# Building an interface on an Actinomycetes antitoxin

The target is an addiction module antitoxin from Actinomycetes.

Target sequence: MSSTYRTVFRPEAQAELRKAPRDMALRILVKLTERETDPLGYNTTALVSQPDRRRLRVGDYRVIYTIDEGELTVWVVRVGHRSTVYDT

Starting binder: NLPASERDNPRLRRALRAIVRAYRRRERGGRSAADARRLERLVDRALEIMRRAGEREEREAAQ

The predicted pose of the binder on its target:
């Protein structure tokens, strides 16, 4: 039985999501919310240089988030086109 | 310590869950134009909740 996480967007990620095309914002929001029951799931990878951060791929966009198991929270820290999210 | 609006936003959580429920229902067969418009409205609501939280934070930082 898996734990259920909640998704919280940090201010920079919120601003980046608002700038994304509307259909991409929909896809990102759906895929992030679906990760609430499986934050290590398909299409996510841990960042090598920052293993506390994970990357979710959504088309040409990348979503960087961290997982707080104690608060059962997925913290979204970045949202951006693959060409502009270099810390991945 | 994060601001309460960033750490726990029950309005945003509700809006996001409504998006997923509507999206999953569309995947099961509700692919009408009305279903697409409903999803669009739900996304707009979530983005507006995020926008208002960001504006509040900016005003507080400027004071």
């Amino acid at each position: 039985m898996s734990s259920t996480y909640r998704t919280v967007f940090r201010p920079e990620a919120q601003a980046e999501l608002r700038k994304a095309p509307r259909d991409m914002a929909l896809r990102i929001l759906v895929k992030l919310t679906e990760r609430e029951t499986d934050p290590l799931g398909y299409n996510t990878t841990a960042l090598v240089s920052q293993p506390d951060r994970r990357r979710l791929r959504v088309g040409d966009y990348r979503v960087i988030y961290t997982i707080d198991e104690g608060e059962l929270t997925v913290w979204v820290v970045r949202v951006g086109h693959r060409s502009t999210v270099y810390d991945t | 310590n994060l601001p309460a609006s960033e750490r726990d936003n029950p309005r945003l959580r509700r809006a996001l869950r409504a998006i997923v429920r509507a999206y999953r229902r569309r995947e099961r067969g509700g692919r009408s134009a009305a279903d697409a418009r409903r999803l669009e409205r739900l996304v707009d609501r979530a983005l507006e909740i995020m926008r208002r939280a960001g504006e509040r934070e900016e005003r507080e930082a400027a004071q």

The structures and the effects described here are all computed by models, and no experiment has tested any of them.

## The target's V30 and F9, facing the two helices

The first round combines D8→Y, Y23→R and A46→F in the binder, with the starting design as the reference. Predicted binding is essentially unchanged, so the reference stays. On helix 1, Y23 packs against the target's V30. R23 still lies against V30, reaches the target's E34 and hydrogen-bonds to T33. On helix 2, A46 has no lasting target contact, while F46 packs against the target's F9 and L29. Residue 8 stays at the margin near the target's R6 either way. The arginine's positive charge probably suits E34, which may offset the loss of the tyrosine ring. The binder also settles in a somewhat different position, so the old and new contacts compare only loosely.

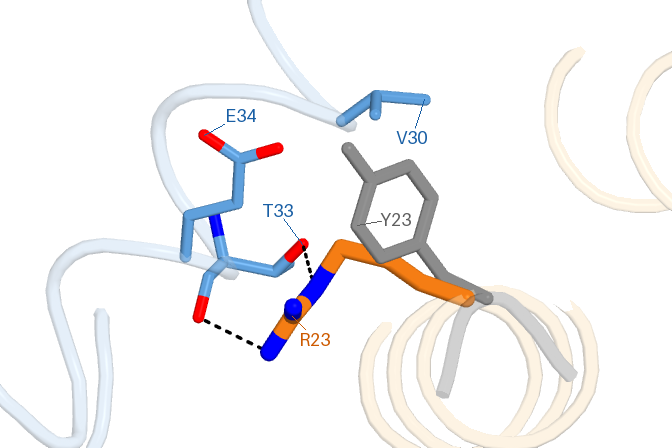
Y23→R beside the target's V30, T33 and E34, with the old side chain in gray, the new one in orange, the target's residues in blue, and the old binder laid onto the new pose. Each close-up shows one of several predicted models, with close polar atoms joined by dashes; only those that persist from model to model count as bonds in the text.

The next round pairs M50→I with E57→S, both on helix 2. The calculation favors the pair, which becomes the new reference. M50 packs against the target's F9, Q14 and L17; I50 keeps F9 and Q14 but gives up L17. E57 only grazes the target's P11, and S57 touches nothing steadily. Elsewhere, the binder's L16 gains packing on the target's T33, and its R13 no longer sits close to the like-charged R6 of the target. Relief of that repulsion may contribute, but the round cannot divide the credit between the two mutations.

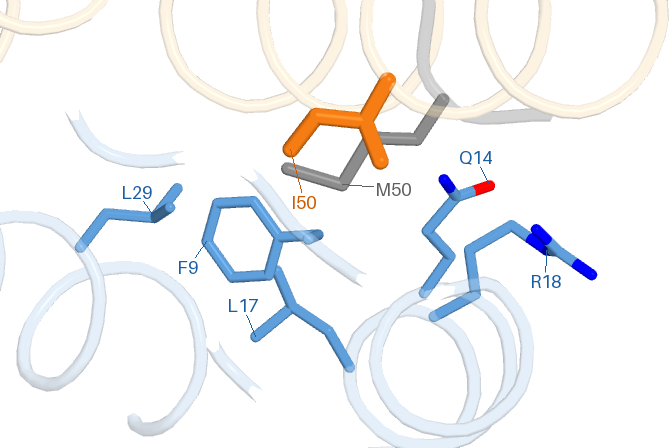
M50→I, drawn with the target's F9, Q14, L17, R18 and L29.

## Helix 2 along the target's L26, L17 and R22

D8→Y returns, now with L42→A on helix 2. The pair scores far below the reference, which stays. The model cannot place this variant reliably, so there are no new contacts to interpret. In the reference, D8 lies only at the edge of the target's R6, and L42 makes no steady target contact at all. A leucine that does not touch the target may still help hold the binder's own helices together, and alanine would weaken that packing. This is an inference, and D8→Y is not cleared by it.

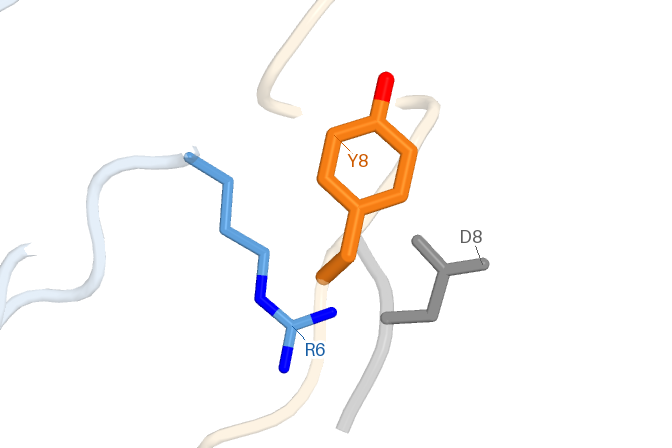
D8→Y near the target's R6, with the variant laid onto the earlier design's pose.

Two helix 2 leucines change together in the following round: L39→Y and L47→Q. The combination is predicted to be strongly harmful, and the reference is kept. L39 packs against the target's L26, and L47 against its L17. No dependable pose emerges for the variant, so the fate of either contact is unknown. The likely problem at 47 is polarity, since glutamine is a poor substitute for leucine against a hydrophobic neighbor. Tyrosine's extra size at 39 may matter too.

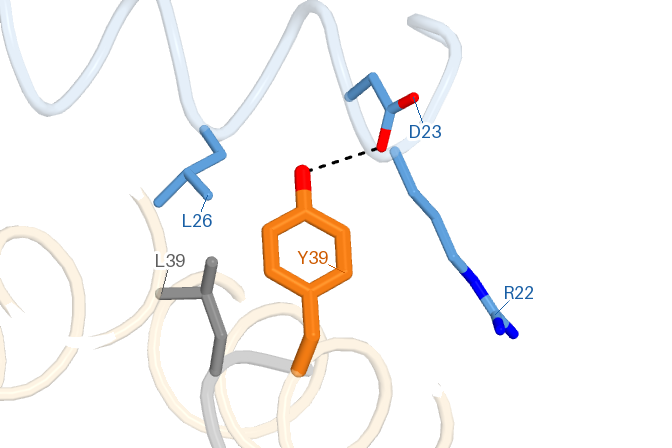
L39→Y, drawn with the target's R22, D23 and L26.

A gentler substitution at the same position, L39→I, comes next, together with R7→Q on helix 1. The calculation disfavors this pair, though less severely, and the reference stands. I39 still packs against the target's L26. R7 loses a hydrogen bond from its backbone to the target's R6. The binder's N9 gains packing on R6 and its E58 on P11, while L16 lets go of T33 and R24 loses its salt bridge with E34. The weaker hold of L16 may be part of the cost, but the contacts do not settle which mutation is responsible.

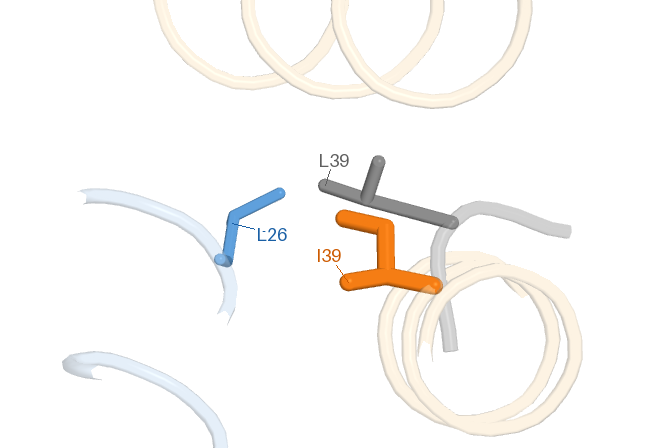
L39→I against the target's L26.

D44→N and L47→E follow, both on helix 2. Predicted binding is greatly reduced, and the reference does not change. D44 forms a salt bridge with the target's R22, while L47 packs against L17. The modelled variant has no trustworthy pose, but the chemistry looks unfavorable at both sites: asparagine lacks the negative charge that pairs with R22, and glutamate puts a charge where a hydrophobic side chain had been. Either change could be the more damaging one.

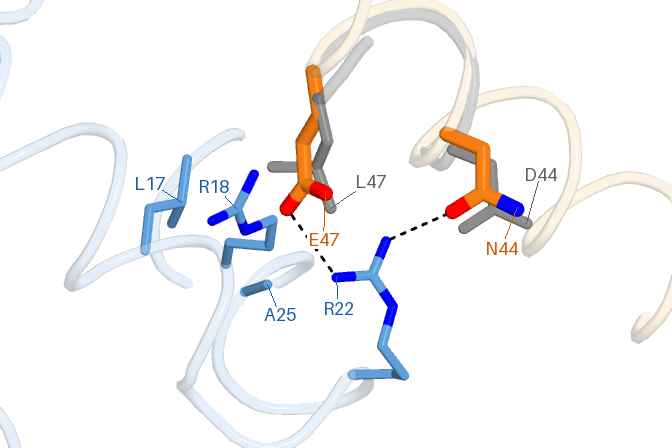
L47→E and D44→N, drawn with the target's L17, R18, R22 and A25.

## Between the helices: the target's F9, L29 and L17

Here L16→S on helix 1 joins A46→E and I50→V on helix 2. The trio scores far below the reference, which remains in place. L16 packs against the target's L29 and T33, I50 against F9 and Q14, and A46 is only peripheral to L29. With no reliable pose for the variant, its contacts cannot be compared. Serine is small and polar, so it probably cannot replace leucine's hydrophobic packing at 16. Valine is a much milder change, but this round does not show whether it is tolerated.

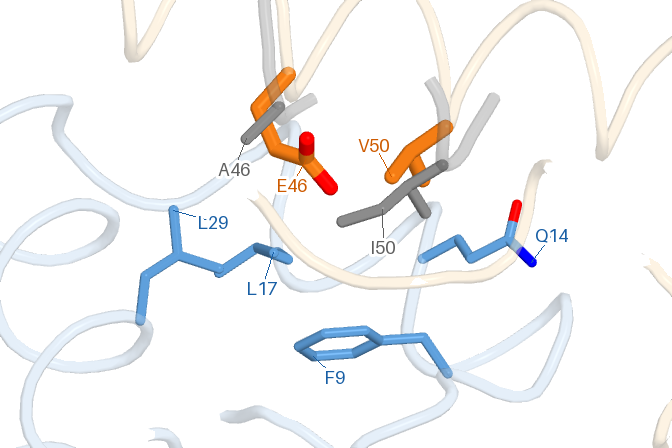
I50→V and A46→E, drawn with the target's F9, Q14, L17 and L29.

D44→E and L47→A are tried together next. The pair is predicted to diminish binding severely, so the reference is retained. D44 pairs with the target's R22, and glutamate preserves the negative charge. L47 packs against the target's L17, and alanine leaves much less side chain to do so. Lost hydrophobic bulk at 47 is therefore the likelier cause, although the variant's pose is too uncertain to confirm it.

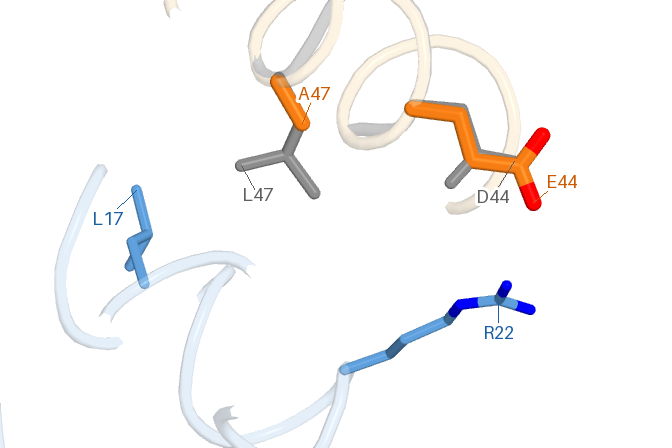
L47→A and D44→E, drawn with the target's L17 and R22.

E40→S and I50→R make up the following round. It is strongly disfavored by the calculation, and the reference holds. E40 has only a marginal contact with the target's R22, whereas I50 packs against F9 and Q14. The model finds no convincing placement for the variant. Arginine brings a long, charged side chain to a site that had held a hydrophobic one, which is a reasonable explanation for the loss, though E40→S is not separated from it.

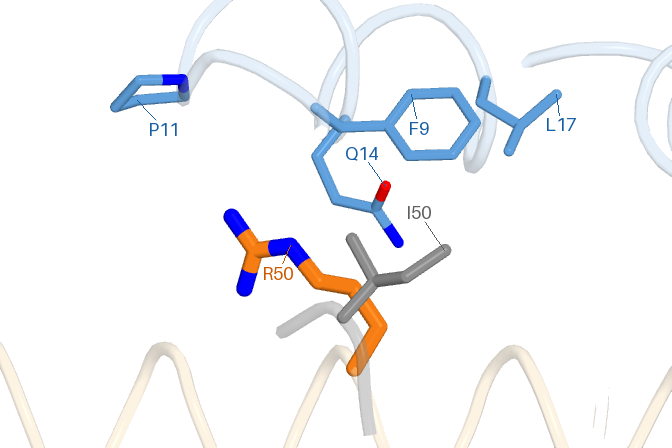
I50→R, drawn with the target's F9, P11, Q14 and L17.

## The charged edge: the target's E34 and R22

R24→K on helix 1 is paired with D44→E on helix 2. Together they look harmless: predicted binding stays about level, and the reference is not replaced. R24 forms a salt bridge with the target's E34 that K24 does not keep. D44 forms one with R22, while E44 bridges both R22 and R18. The longer acid probably compensates for what is lost at E34. The result also suggests that D44→E is not what sank its earlier pairing with L47→A.

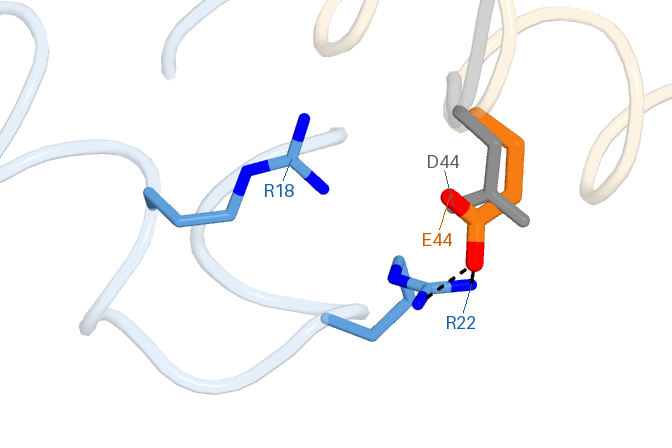
D44→E, drawn with the target's R18 and R22.

The next variant carries L16→W, E40→D and D44→N. It is predicted to be very harmful, and the reference stays. L16 packs against the target's L29 and T33, D44 holds a salt bridge with R22, and E40 is only on the fringe of R22. Once more no confident structure is available for the variant. Tryptophan is much larger than leucine and may not fit at 16, while asparagine gives up the charge facing R22. The three mutations cannot be told apart here.

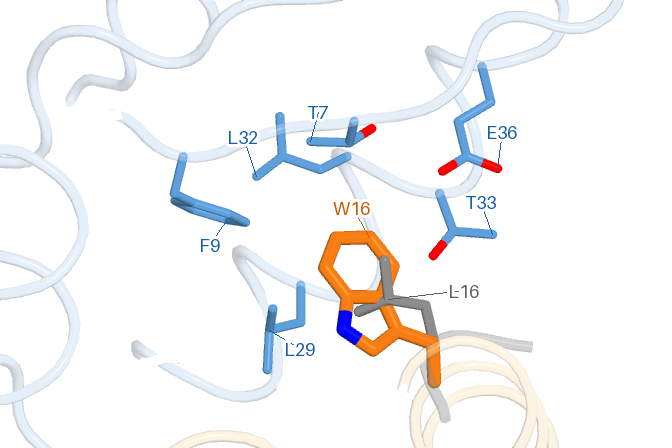
L16→W, drawn with the target's T7, F9, L29, L32, T33 and E36.

## The binder's first residues and the target's V8 and W75

N9→I on helix 1 now combines with S57→M on helix 2. Predicted binding is improved, and this design becomes the new reference. Neither N9 nor S57 has a steady target contact. I9 packs against the target's R6 and V8, and M57 against W75. Nearby, the binder's N1 gains a hydrogen bond to the target's R10, L2 packs on P11 and A4 on V8, while R7 gives up its backbone hydrogen bond to R6. Both new side chains are hydrophobic and meet hydrophobic neighbors, a likely reason for the gain, which the two mutations share.

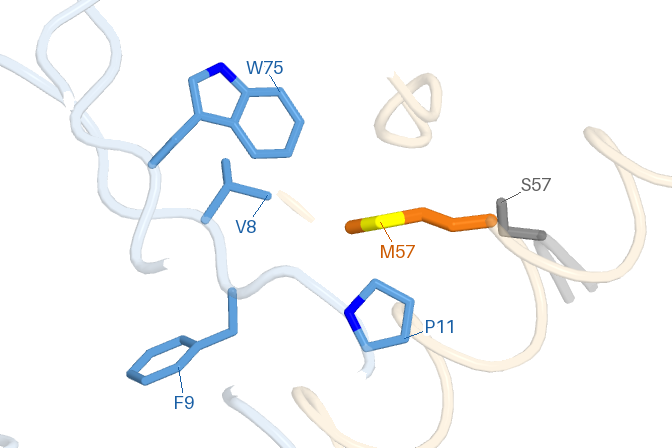
S57→M, drawn with the target's V8, F9, P11 and W75.

L39→E and R51→E follow, both on helix 2. The double mutant scores below the reference, which is kept. E39 still lies against the target's L26, but it brings a charge to a hydrophobic contact. R51 packs on the target's Q14, whereas E51 forms a salt bridge with R18. The binder's I19 gains packing on L29 and V43 on R22, yet N1, L2 and A4 lose their contacts with R10, P11 and V8. The poor match between glutamate and L26 may outweigh the new salt bridge.

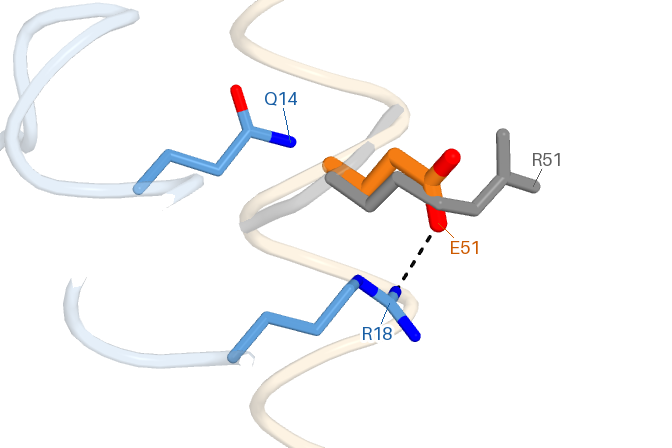
R51→E, drawn with the target's Q14 and R18.

The next round changes the loop before helix 1 with A4→P and adds R52→E on helix 2. Predicted binding is unchanged, and so is the reference. P4 packs against the target's V8 and W75 just as A4 does, and residue 52 has no steady target contact in either form. Around them, V43 picks up the target's R22, while L2 loses P11 and R51 loses Q14. Proline probably provides enough hydrophobic surface to stand in for alanine.

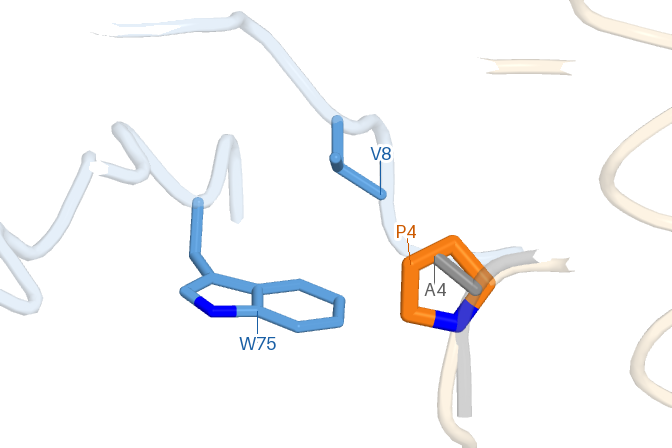
A4→P, drawn with the target's V8 and W75.

R52→E appears again, this time with P3→S and P10→L. The calculation favors the trio, which is carried forward as the new reference. The contacts do not explain why. S3 makes only a fleeting approach to the target's W75, positions 10 and 52 touch nothing steadily before or after, and N1 even loses its hydrogen bond to R10. One possibility lies within the binder: position 10 is in helix 1, and leucine generally suits a helix better than proline. No variant isolates that effect.

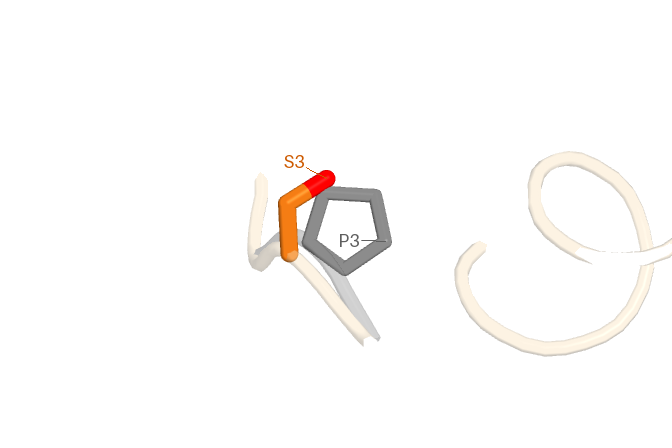
P3→S in the binder's opening loop, where no target residue is close enough to be drawn.

## From the target's R6 and V8 across to L29

I9→F and I50→M are tested together. Predicted binding is greatly reduced, and the reference survives. M50 keeps the target's F9 and Q14, adds L17, and makes a backbone hydrogen bond to Q14. The binder's L47 also gains packing on R18. At position 9, though, the phenylalanine holds on to the target's R6 but loses V8. L2 lets go of P11, A4 of V8, and E6 loses its salt bridge with R6. The bulkier ring may disturb this end of the interface, at a cost the gains near residue 50 do not cover.

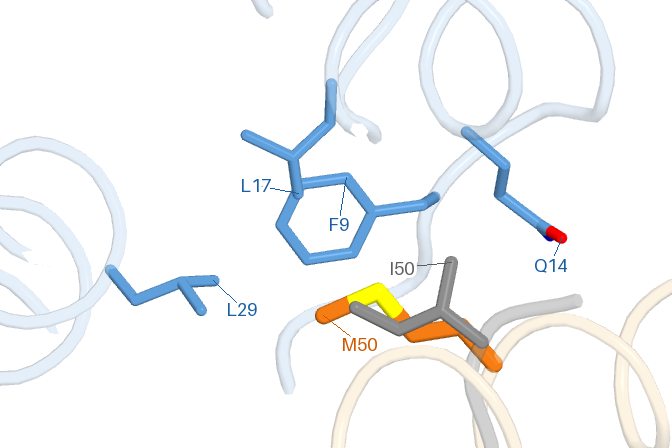
I50→M, drawn with the target's F9, Q14, L17 and L29.

Next come A4→Q, R13→W and R51→I. The set is predicted to be strongly detrimental, leaving the reference as it is. A4 packs against the target's V8. R13 lies loosely near T4, Y5 and R6, and R51 is at the periphery of Q14 and R18. The variant's pose is not reliable enough to read. Glutamine is more polar than alanine and may suit V8 less well, but the bulky tryptophan at 13 is an equally open suspect.

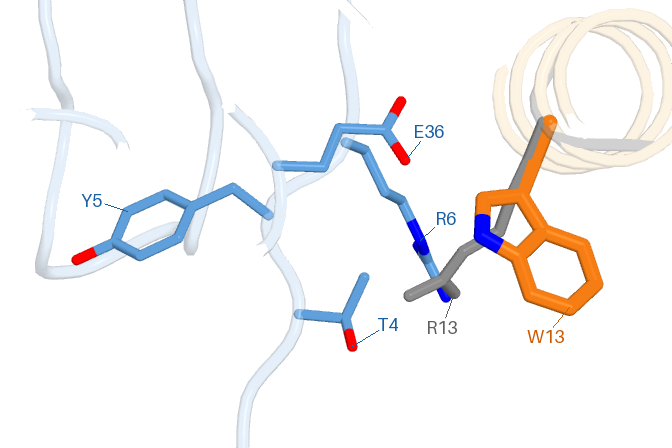
R13→W, drawn with the target's T4, Y5, R6 and E36.

R13→H and L16→F, both on helix 1, form the following round. The pair scores far below the reference, which is retained. H13 has only a faint contact with the target's E36. F16 packs on L29 and T33 as leucine does, and also on T7 and E36. The binder's R26 gains a salt bridge with D23, and M57 gains packing on V8. Against this, L2 loses P11, A4 loses V8 and E6 loses its salt bridge with R6. The larger side chain at 16 may win local contact at the expense of the rest of the interface.

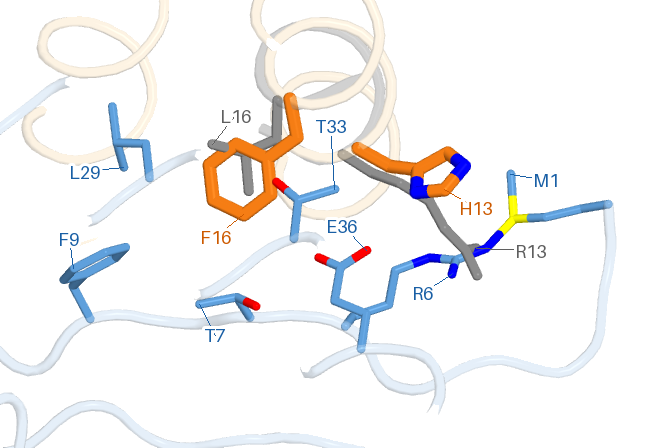
L16→F and R13→H, drawn with the target's M1, R6, T7, F9, L29, T33 and E36.

L16→W returns alongside S3→E. The calculation disfavors the pair by a wide margin, and the reference is unchanged. E3 loses even the slight contact S3 has with the target's W75. W16 packs against the target's T7, L29, L32 and T33, and its side chain hydrogen-bonds to the backbone of L29. The backbone of the binder's E40 also gains a hydrogen bond to R22. Yet L2 and A4 again lose P11 and V8. As with phenylalanine, excess size at 16 is a plausible reason.

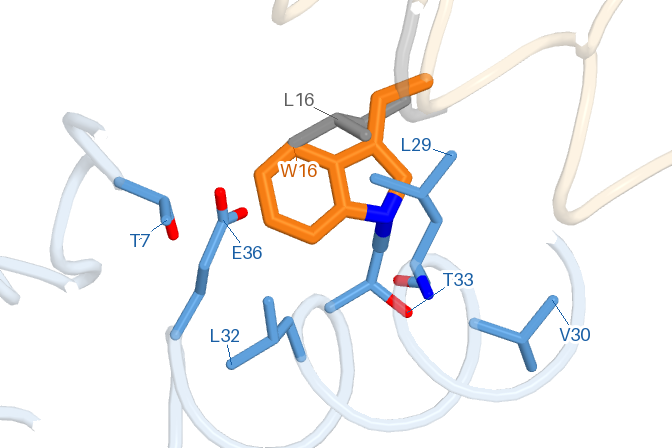
L16→W, drawn with the target's T7, L29, V30, L32, T33 and E36.

## The complete interface

The overall best is the variant with P3→S, P10→L and R52→E, built on the earlier M50→I, N9→I and E57→S→M. Its predicted binding is far better than that of the starting design, and its modelled interface is confident.

Final binder: NLSASERDILRLRRALRAIVRAYRRRERGGRSAADARRLERLVDRALEIIREAGERMEREAAQ

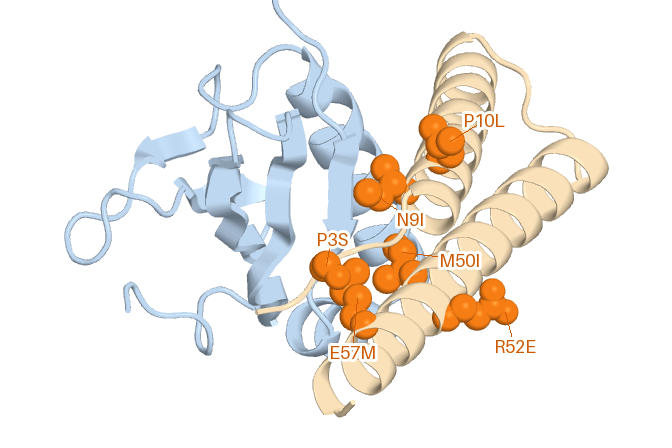
The whole final complex, with the target in pale blue, the binder in pale orange, and the side chains that differ from the start as orange spheres.

## What this target wants from a binder

The predictions favor a hydrophobic core of well-sized side chains. Leucine at 16, against the target's L29 and T33, is the clearest case: serine, phenylalanine and tryptophan all appear only in strongly disfavored rounds, even where the aromatics gain contacts. Leucine at 47, beside L17, looks similar, since glutamine, glutamate and alanine all accompany large losses. Leucine also looks best at 39 against L26, where isoleucine, glutamate and tyrosine each come with a decline. All these substitutions had partners, so the evidence is strong in pattern rather than proof.

At 50, isoleucine suits F9 and Q14. Arginine there is best avoided, while valine and methionine remain less certain because their partners may be to blame. Isoleucine at 9 and methionine at 57 extend the hydrophobic contact to V8 and W75, and phenylalanine at 9 appears too bulky. Small, hydrophobic residues serve at 4.

The arginines of the target call for acids. D44 pairs with R22, and glutamate seems an acceptable alternative; asparagine is a risk, though it was never tried without a doubtful partner. E6 does the same for R6. The salt bridge from R24 to E34 seems dispensable.

Finally, a new contact is not a gain in itself. Several variants add packing or hydrogen bonds near the mutation while the binder's first residues lose P11 and V8, and score worse overall. Residues away from the target also deserve care: L42 may support the binder's own fold, and replacing the proline at 10 within helix 1 may have helped.